Changing a minibinder against an Exiguobacterium 2'-5' RNA ligase family protein

The target is a 2'-5' RNA ligase family protein from Exiguobacterium.

Target sequence: MYGMIALFDEQTEKRIQGVWEGLKQEGITSYAYDVSNREPHLTLASYSSLNVEAYIELMDSHYQTREVVNLAFNTLGTFIQSGTLFLSPTVSSGLRELHSEHHRIFEKFNDNPESLYLPDSWIPHCTLANRLSRKEMKDAFEYCTDTLKPIVGKIVEVALIELVTPSEVQIVHSVSLKEQKHLD

Starting binder sequence: DDDDEILDQKRVGNFLFILFRDEDGDVKYKAAAIDEDGEVTSPWVVDAVDPDNANLSEIIERKIFEF

Computed backbone of the complex, before any changes:
């Protein structure tokens, strides 16, 4: 099982990791630490299986020439049924294009018509915690609304991840996006 | 194990996901890696499920990208 993820600039990553640490220190949830080396991200796509070599080749040709994407988190949300608390980004034209162009270029790799990351189903989010009880959700939402300020940052990297076991994720390949040159 | 009621199961790639009710009546899912013969090749990961929201396809999609 594979995922295509977008990764943030270091400052944004540290801000979100700070939220994870705060939730743990307050005794609300340690969800983020259930897996070692968990990284804050947006998920762009999911796949049940892949020709990984062909996928990596297309990642390099598509993403190596793309610029960083501006990112802003100013919305706290929850999915109705999964006990998920998340940051929802502003859906800028840049973010929308990043996702729509991915699915257009990588369409031949789609193998799951029920994927929640397809263009018509995608709710862009960065997970803060998952599988929260009703009490944990109430406490986590209150903590985040009391302490979290809006985050402004950038998507700077894309990565293909593999679920190796139910508890083990590996980065298979990543591509750094290009900083925009100043023309003035 | 013998007292568990299987509610649903799916194979996705090299993974087996099972939604079940345990002997205490709690709804849970479990997941493991499998080989090409369907033999389990990893430890089982077991987690609780809200019985009002027990959709195995949605659980599978959320599980992949919680990392």

All structures here are models, and every effect on binding is a computed estimate that no experiment has tested.

The first candidate changes F to Q at position 65, in the binder's helix. F65 rests against target Y2, G3, T43, S46 and Y117 and makes a backbone hydrogen bond with H41. The change is predicted to be harmless, and the starting design remains the template, the best so far on which each candidate is built. Glutamine hydrogen-bonds to target Y117 and H125, perhaps making up for the lost ring.

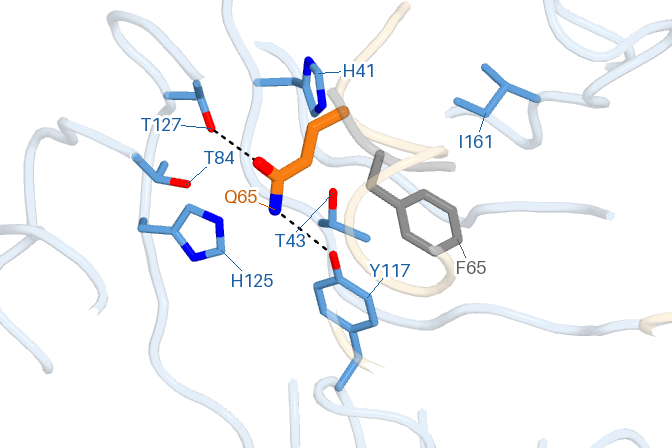
F to Q at position 65 near target H41, Y117 and H125, with the old side chain gray, the new one orange and target residues blue. Each close-up shows one of several predicted models, with close polar atoms joined by dashes; the text goes by what most predictions agree on, which may be fewer bonds.

Next comes V to M at position 45, a strand residue touching target P166. No shift in affinity is expected, so the template stays. Methionine meets the same proline, and its extra length finds no new partner.

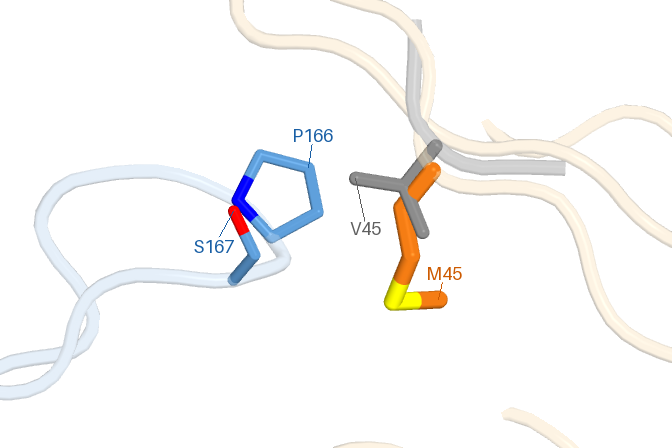
V to M at position 45, with target P166 and S167.

Another candidate changes F to W at position 65, replacing the ring that lies between target Y2, G3, T43, S46 and Y117. This is predicted to be harmless and is not kept. Tryptophan covers much the same surface, adding target M1 but losing T43 and H41, apparently an even trade.

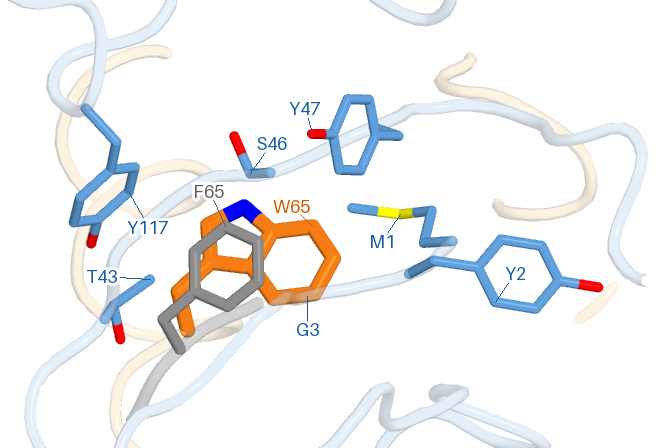
F to W at position 65, with target M1, Y2, G3, S46 and Y117.

Now F to Q at position 65 joins F to W at position 67. The binder's terminal F67 touches target V35, L163 and V169, while F65 lies by Y117. The pair is expected to reduce affinity and is dropped. The model cannot place this binder reliably, so no contacts explain the loss. Since Q65 alone is tolerated, the trouble may lie in W67 or in the combination.

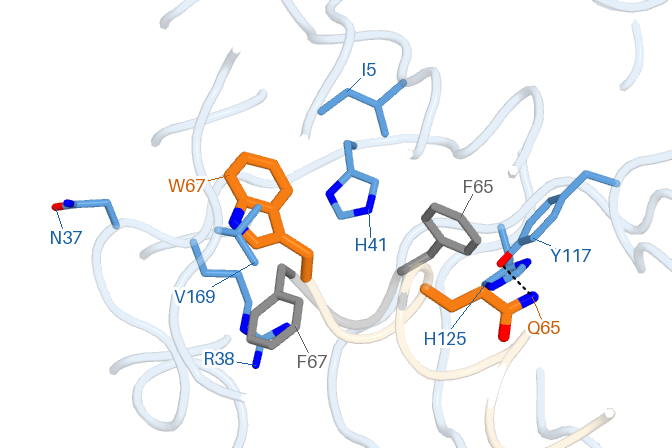
F to Q at position 65 and F to W at position 67, with target R38, H41, Y117 and V169.

The next candidate combines V to Y at position 45, beside target P166, with F to L at position 65, beside S46 and Y117. Predicted binding holds level, and neither is adopted. Binder Y45 still meets only P166, while L65 leans on target Y117 and H125. Neither position seems particular about its side chain.

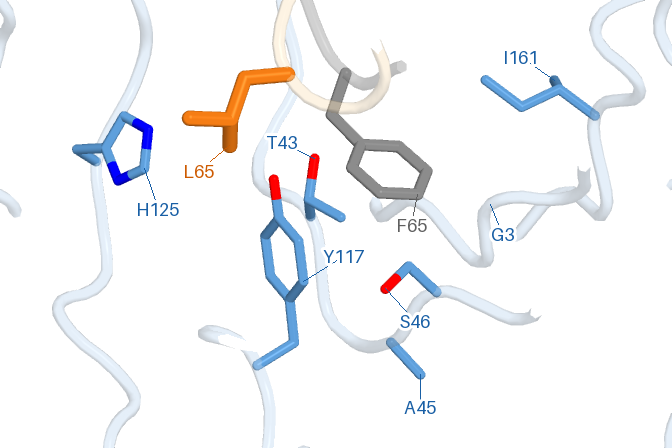
F to L at position 65, with target S46, Y117 and H125.

In the helix, K to W at position 63 replaces a lysine lying close to target R131, which is also positive. The change is predicted to be helpful, and this candidate becomes the template. Tryptophan settles against target M1, L163 and P166, and binder N14 gains a hydrogen bond to the M1 backbone. Relief of charge repulsion and new nonpolar contact are both plausible reasons.

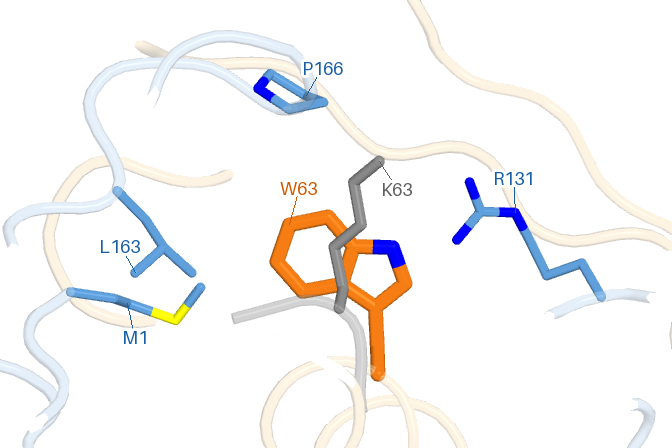
K to W at position 63, with target M1, R131, L163 and P166.

F to L at position 15 comes with F to W at position 67. Binder F15, on a strand, covers target M1 and L163 through P166. F67 touches L163 and V169 and makes a backbone hydrogen bond with H41. Together they are expected to enhance affinity, and both enter the template. L15 keeps its predecessor's partners except V164, while W67 reaches target I5, V35, R38, H41, I161 and V169. The larger ring may fill this mostly nonpolar pocket better, though neither change is isolated and W67 fared poorly in its earlier setting.

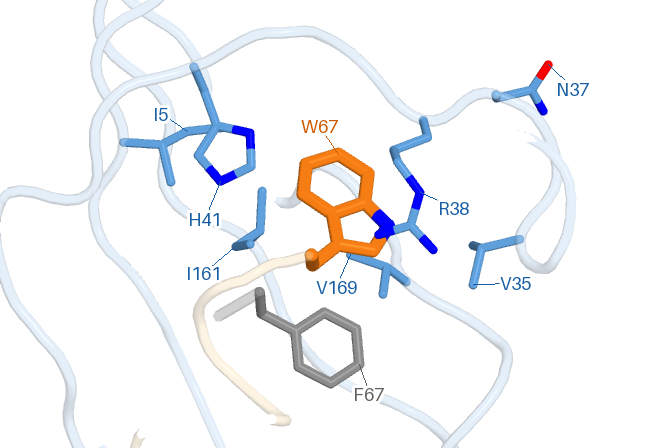
F to W at position 67, with target I5, V35, R38, H41, I161 and V169.

The following candidate has L to R at position 15, A to V at position 31 and S to N at position 57. Binder L15 sits against target M1, L163, T165 and P166, A31 meets P166, and S57 grazes E114. The set is predicted to be severely harmful and is discarded. No dependable bound arrangement emerges. Burying a charged arginine on a largely nonpolar patch is a likely cost, but valine could also crowd the proline.

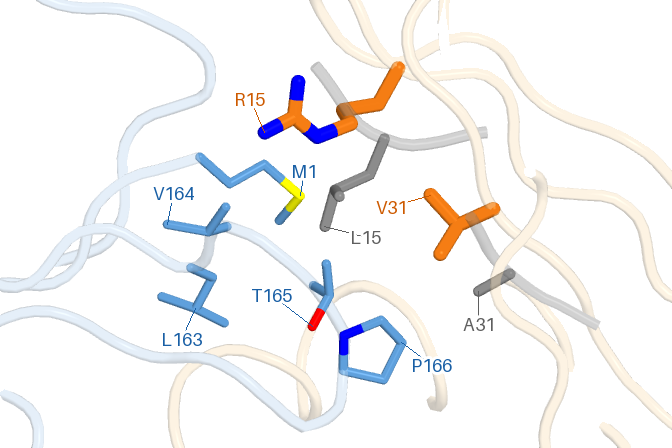
L to R at position 15 and A to V at position 31, with target M1, L163, T165 and P166.

E to S at position 66 shortens a helix residue that hydrogen-bonds to target H125 and T127, touches N130, and makes backbone bonds with Y31 and R38. Affinity is expected to stay much the same, as does the template. Serine keeps only T127, now through a backbone bond, suggesting that the glutamate's wider network adds little net benefit.

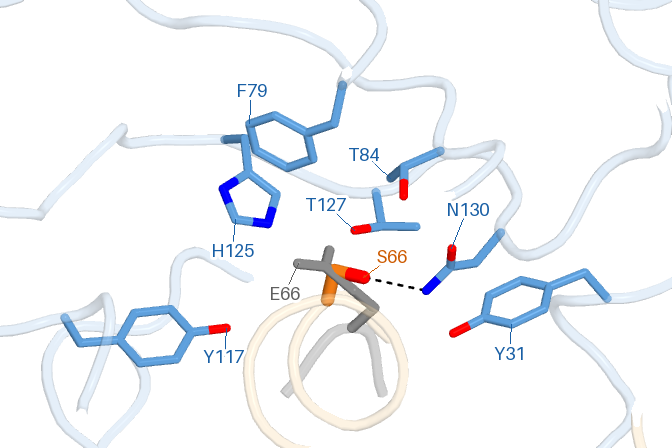
E to S at position 66, with target Y31, H125, T127 and N130.

Next are D to E at position 47, E to D at position 61 and E to A at position 66. Binder D47 forms a salt bridge with target R131, E61 bonds to N112 and touches L116, and E66 engages H125 and T127. The combination is predicted to be harmless and is set aside. Both swapped acids keep their partners, and alanine makes a backbone bond with T127. Position 66 again seems able to manage without a long side chain.

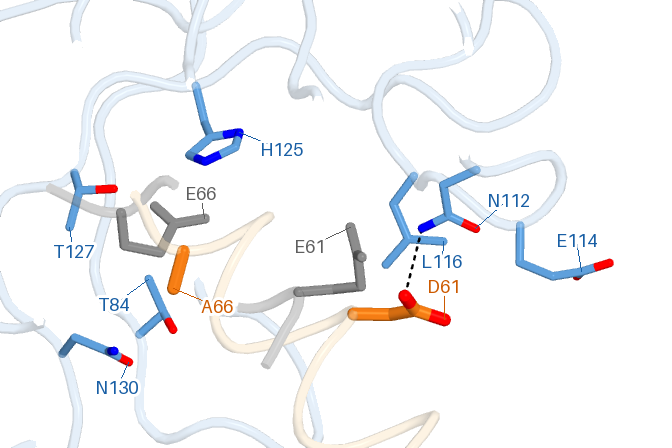
E to A at position 66 and E to D at position 61, with target N112, L116, H125 and T127.

D to E at position 47 is then tried alone, lengthening the strand residue paired with target R131. It has no clear predicted effect and is not retained. The salt bridge survives with added side-chain contact, but the glutamate lies near another acid, D34, which may offset any gain.

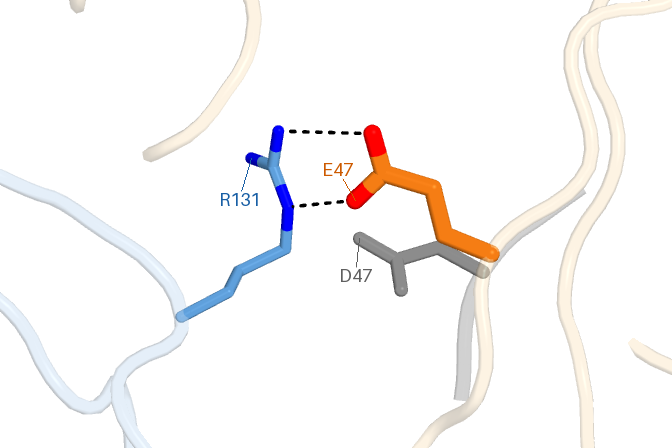
D to E at position 47, with target R131.

W to V at position 63 removes a ring that, in this template, touches target R131 and P166. The model rates it harmless, and tryptophan stays. Valine contacts only R131. That so small a residue suffices suggests the earlier gain owes more to removing lysine's charge than to adding bulk.

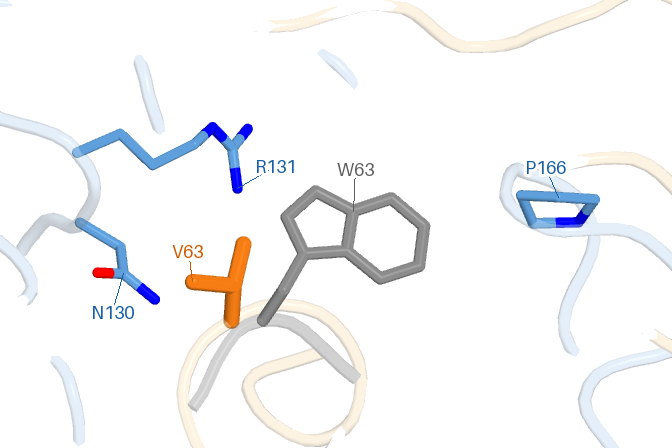
W to V at position 63, with target N130, R131 and P166.

S to Y at position 42 is paired with W to F at position 67. Binder S42, in a loop, touches target T165, and W67 occupies the pocket lined by I5, V35, H41, I161 and V169. Affinity is expected to fall, so the template stands. Tyrosine finds no lasting partner, and phenylalanine gives up I5, V35 and H41 while picking up L163. Binder N14 also loses its bonds to the target backbone. A less filled pocket could be responsible, but so could the bulk at position 42.

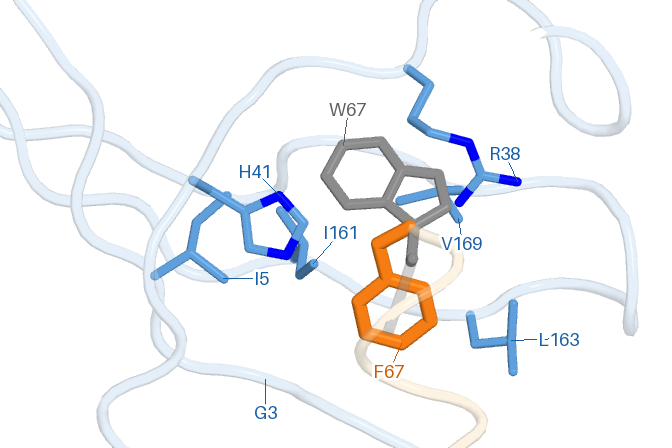
W to F at position 67, with target I5, H41, I161, L163 and V169.

D to Y at position 47 replaces the acid in the salt bridge with target R131. This is predicted to be helpful, giving a new template. Tyrosine lies against the same arginine, and binder I64 gains a backbone bond with target Y117. An aromatic face can pair well with arginine's flat, charged end, and may be worth more here than the salt bridge either acid offers.

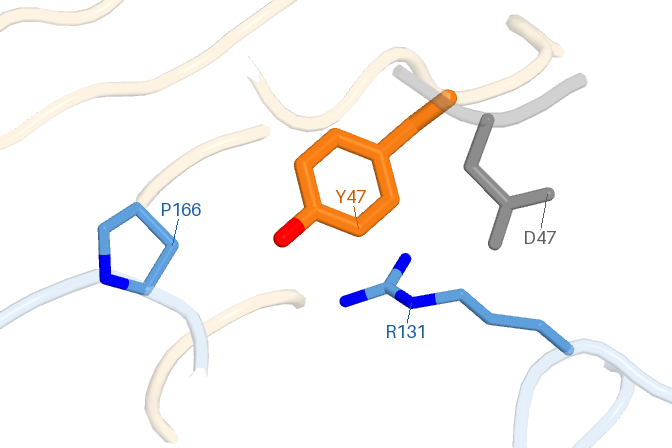
D to Y at position 47, with target R131 and P166.

Now A to V at position 31 accompanies E to S at position 66. Binder A31 meets target P166, while E66 in this template touches F79, hydrogen-bonds to S82 and T84, and makes a backbone bond with N130. The pair is predicted to be harmful and is left behind. Serine keeps the T84 bond but loses F79 and S82. Valine still meets P166, but binder L15 no longer does. Crowding by valine is a reasonable suspicion, since S66 was tolerated before and both candidates with V31 do poorly.

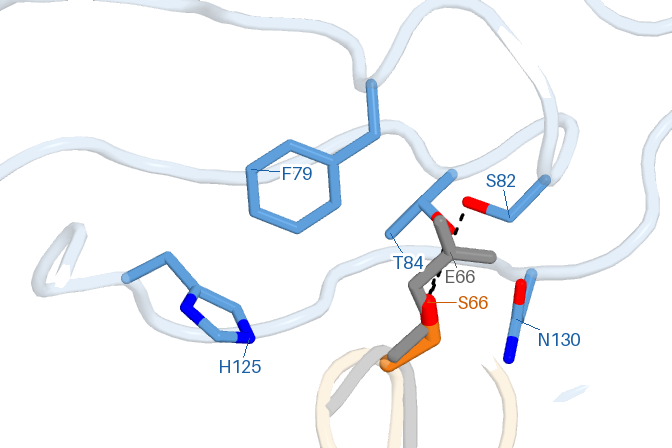
E to S at position 66, with target F79, S82, T84 and N130.

N to Q at position 53 extends a loop residue with no stable target contact in this template. Expected affinity is essentially unchanged, and so is the template. Glutamine reaches target Q81 with a hydrogen bond, which probably does little more than replace bonds to water.

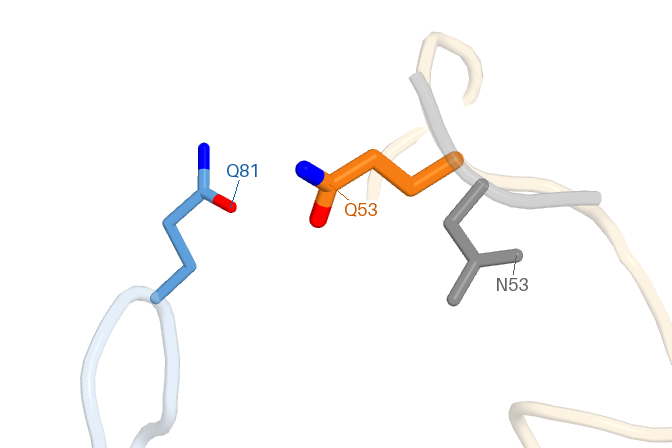
N to Q at position 53, with target Q81.

The next candidate brings together N to Q at position 53, F to Q at position 65 and E to S at position 66. Binder N53 has no regular partner, F65 lies against target F79, L116, Y117, I123 and H125, and E66 engages F79, S82, T84 and N130. The combination is expected to enhance affinity and becomes the template. Q53 only brushes target Q81. Q65 keeps F79, L116 and the backbone bonds with Y117 and H125, while S66 keeps T84 and the backbone bond with N130. Binder E61 regains target L116. Each change was neutral when tried alone, and the contacts offer no clear explanation for their joint benefit.

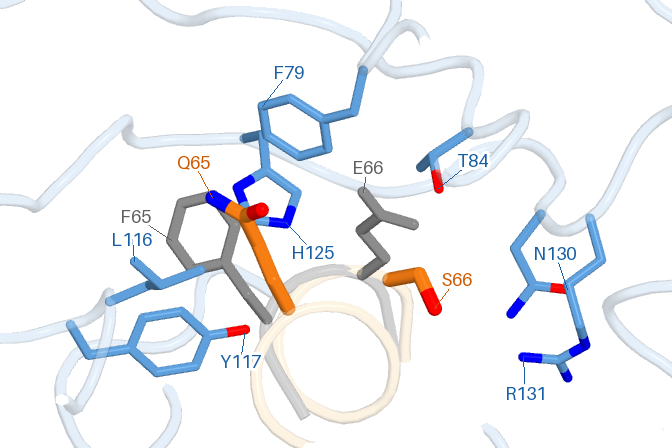
F to Q at position 65 and E to S at position 66, with target F79, T84, L116, Y117, H125 and N130.

D to N at position 50 neutralizes a loop residue that just skims target Q81. It is predicted to be harmless and is not taken up. Asparagine makes equally faint contact, so charge seems unimportant at this edge.

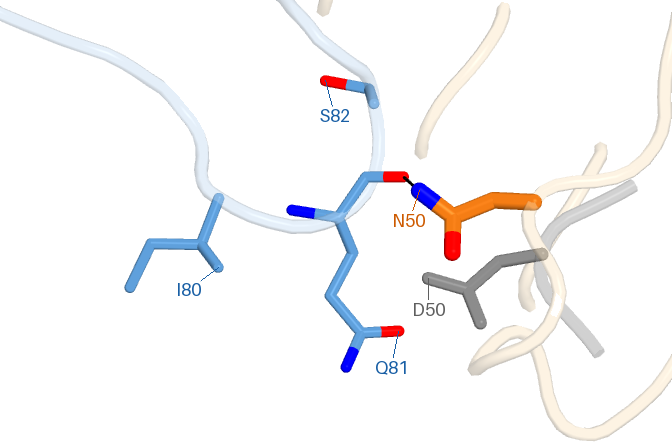
D to N at position 50, with target I80, Q81 and S82.

The best design overall is the template carrying L15, Y47, Q53, W63, Q65, S66 and W67. It is predicted to bind far better than the starting design, with a confidently modeled interface.

Final binder sequence: DDDDEILDQKRVGNLLFILFRDEDGDVKYKAAAIDEDGEVTSPWVVYAVDPDQANLSEIIERWIQSW

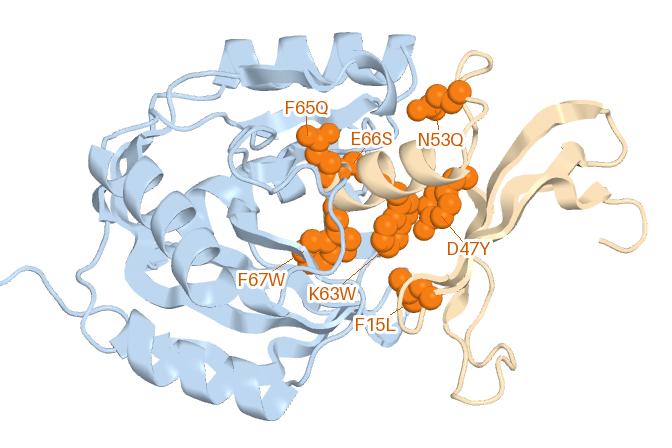
The final complex, with the target pale blue, the binder pale orange and side chains that differ from the start as orange spheres.

For this target, the predictions favor nonpolar cover over its M1 and L163 to P166 patch, supplied by binder V12, L15, A31, V45 and W63, with N14 bonding to the target backbone. Beside target R131, they favor tyrosine over an acid at position 47, and an uncharged residue, large or small, over lysine at position 63. Tryptophan at position 67 appears to suit the pocket around target H41, I161 and V169, at least alongside L15 and W63.

Binder positions 64 to 66 make backbone bonds with target Y117, H125 and N130. Positions 65 and 66 accept varied side chains, with glutamine and serine in the best combination. An acid at position 61 holds target N112 and L116, while positions 50 and 53 seem to matter little alone. The predictions argue against positive charge at position 63 and, less firmly because these changes never appear alone, against arginine at position 15, valine at position 31 and tyrosine at position 42.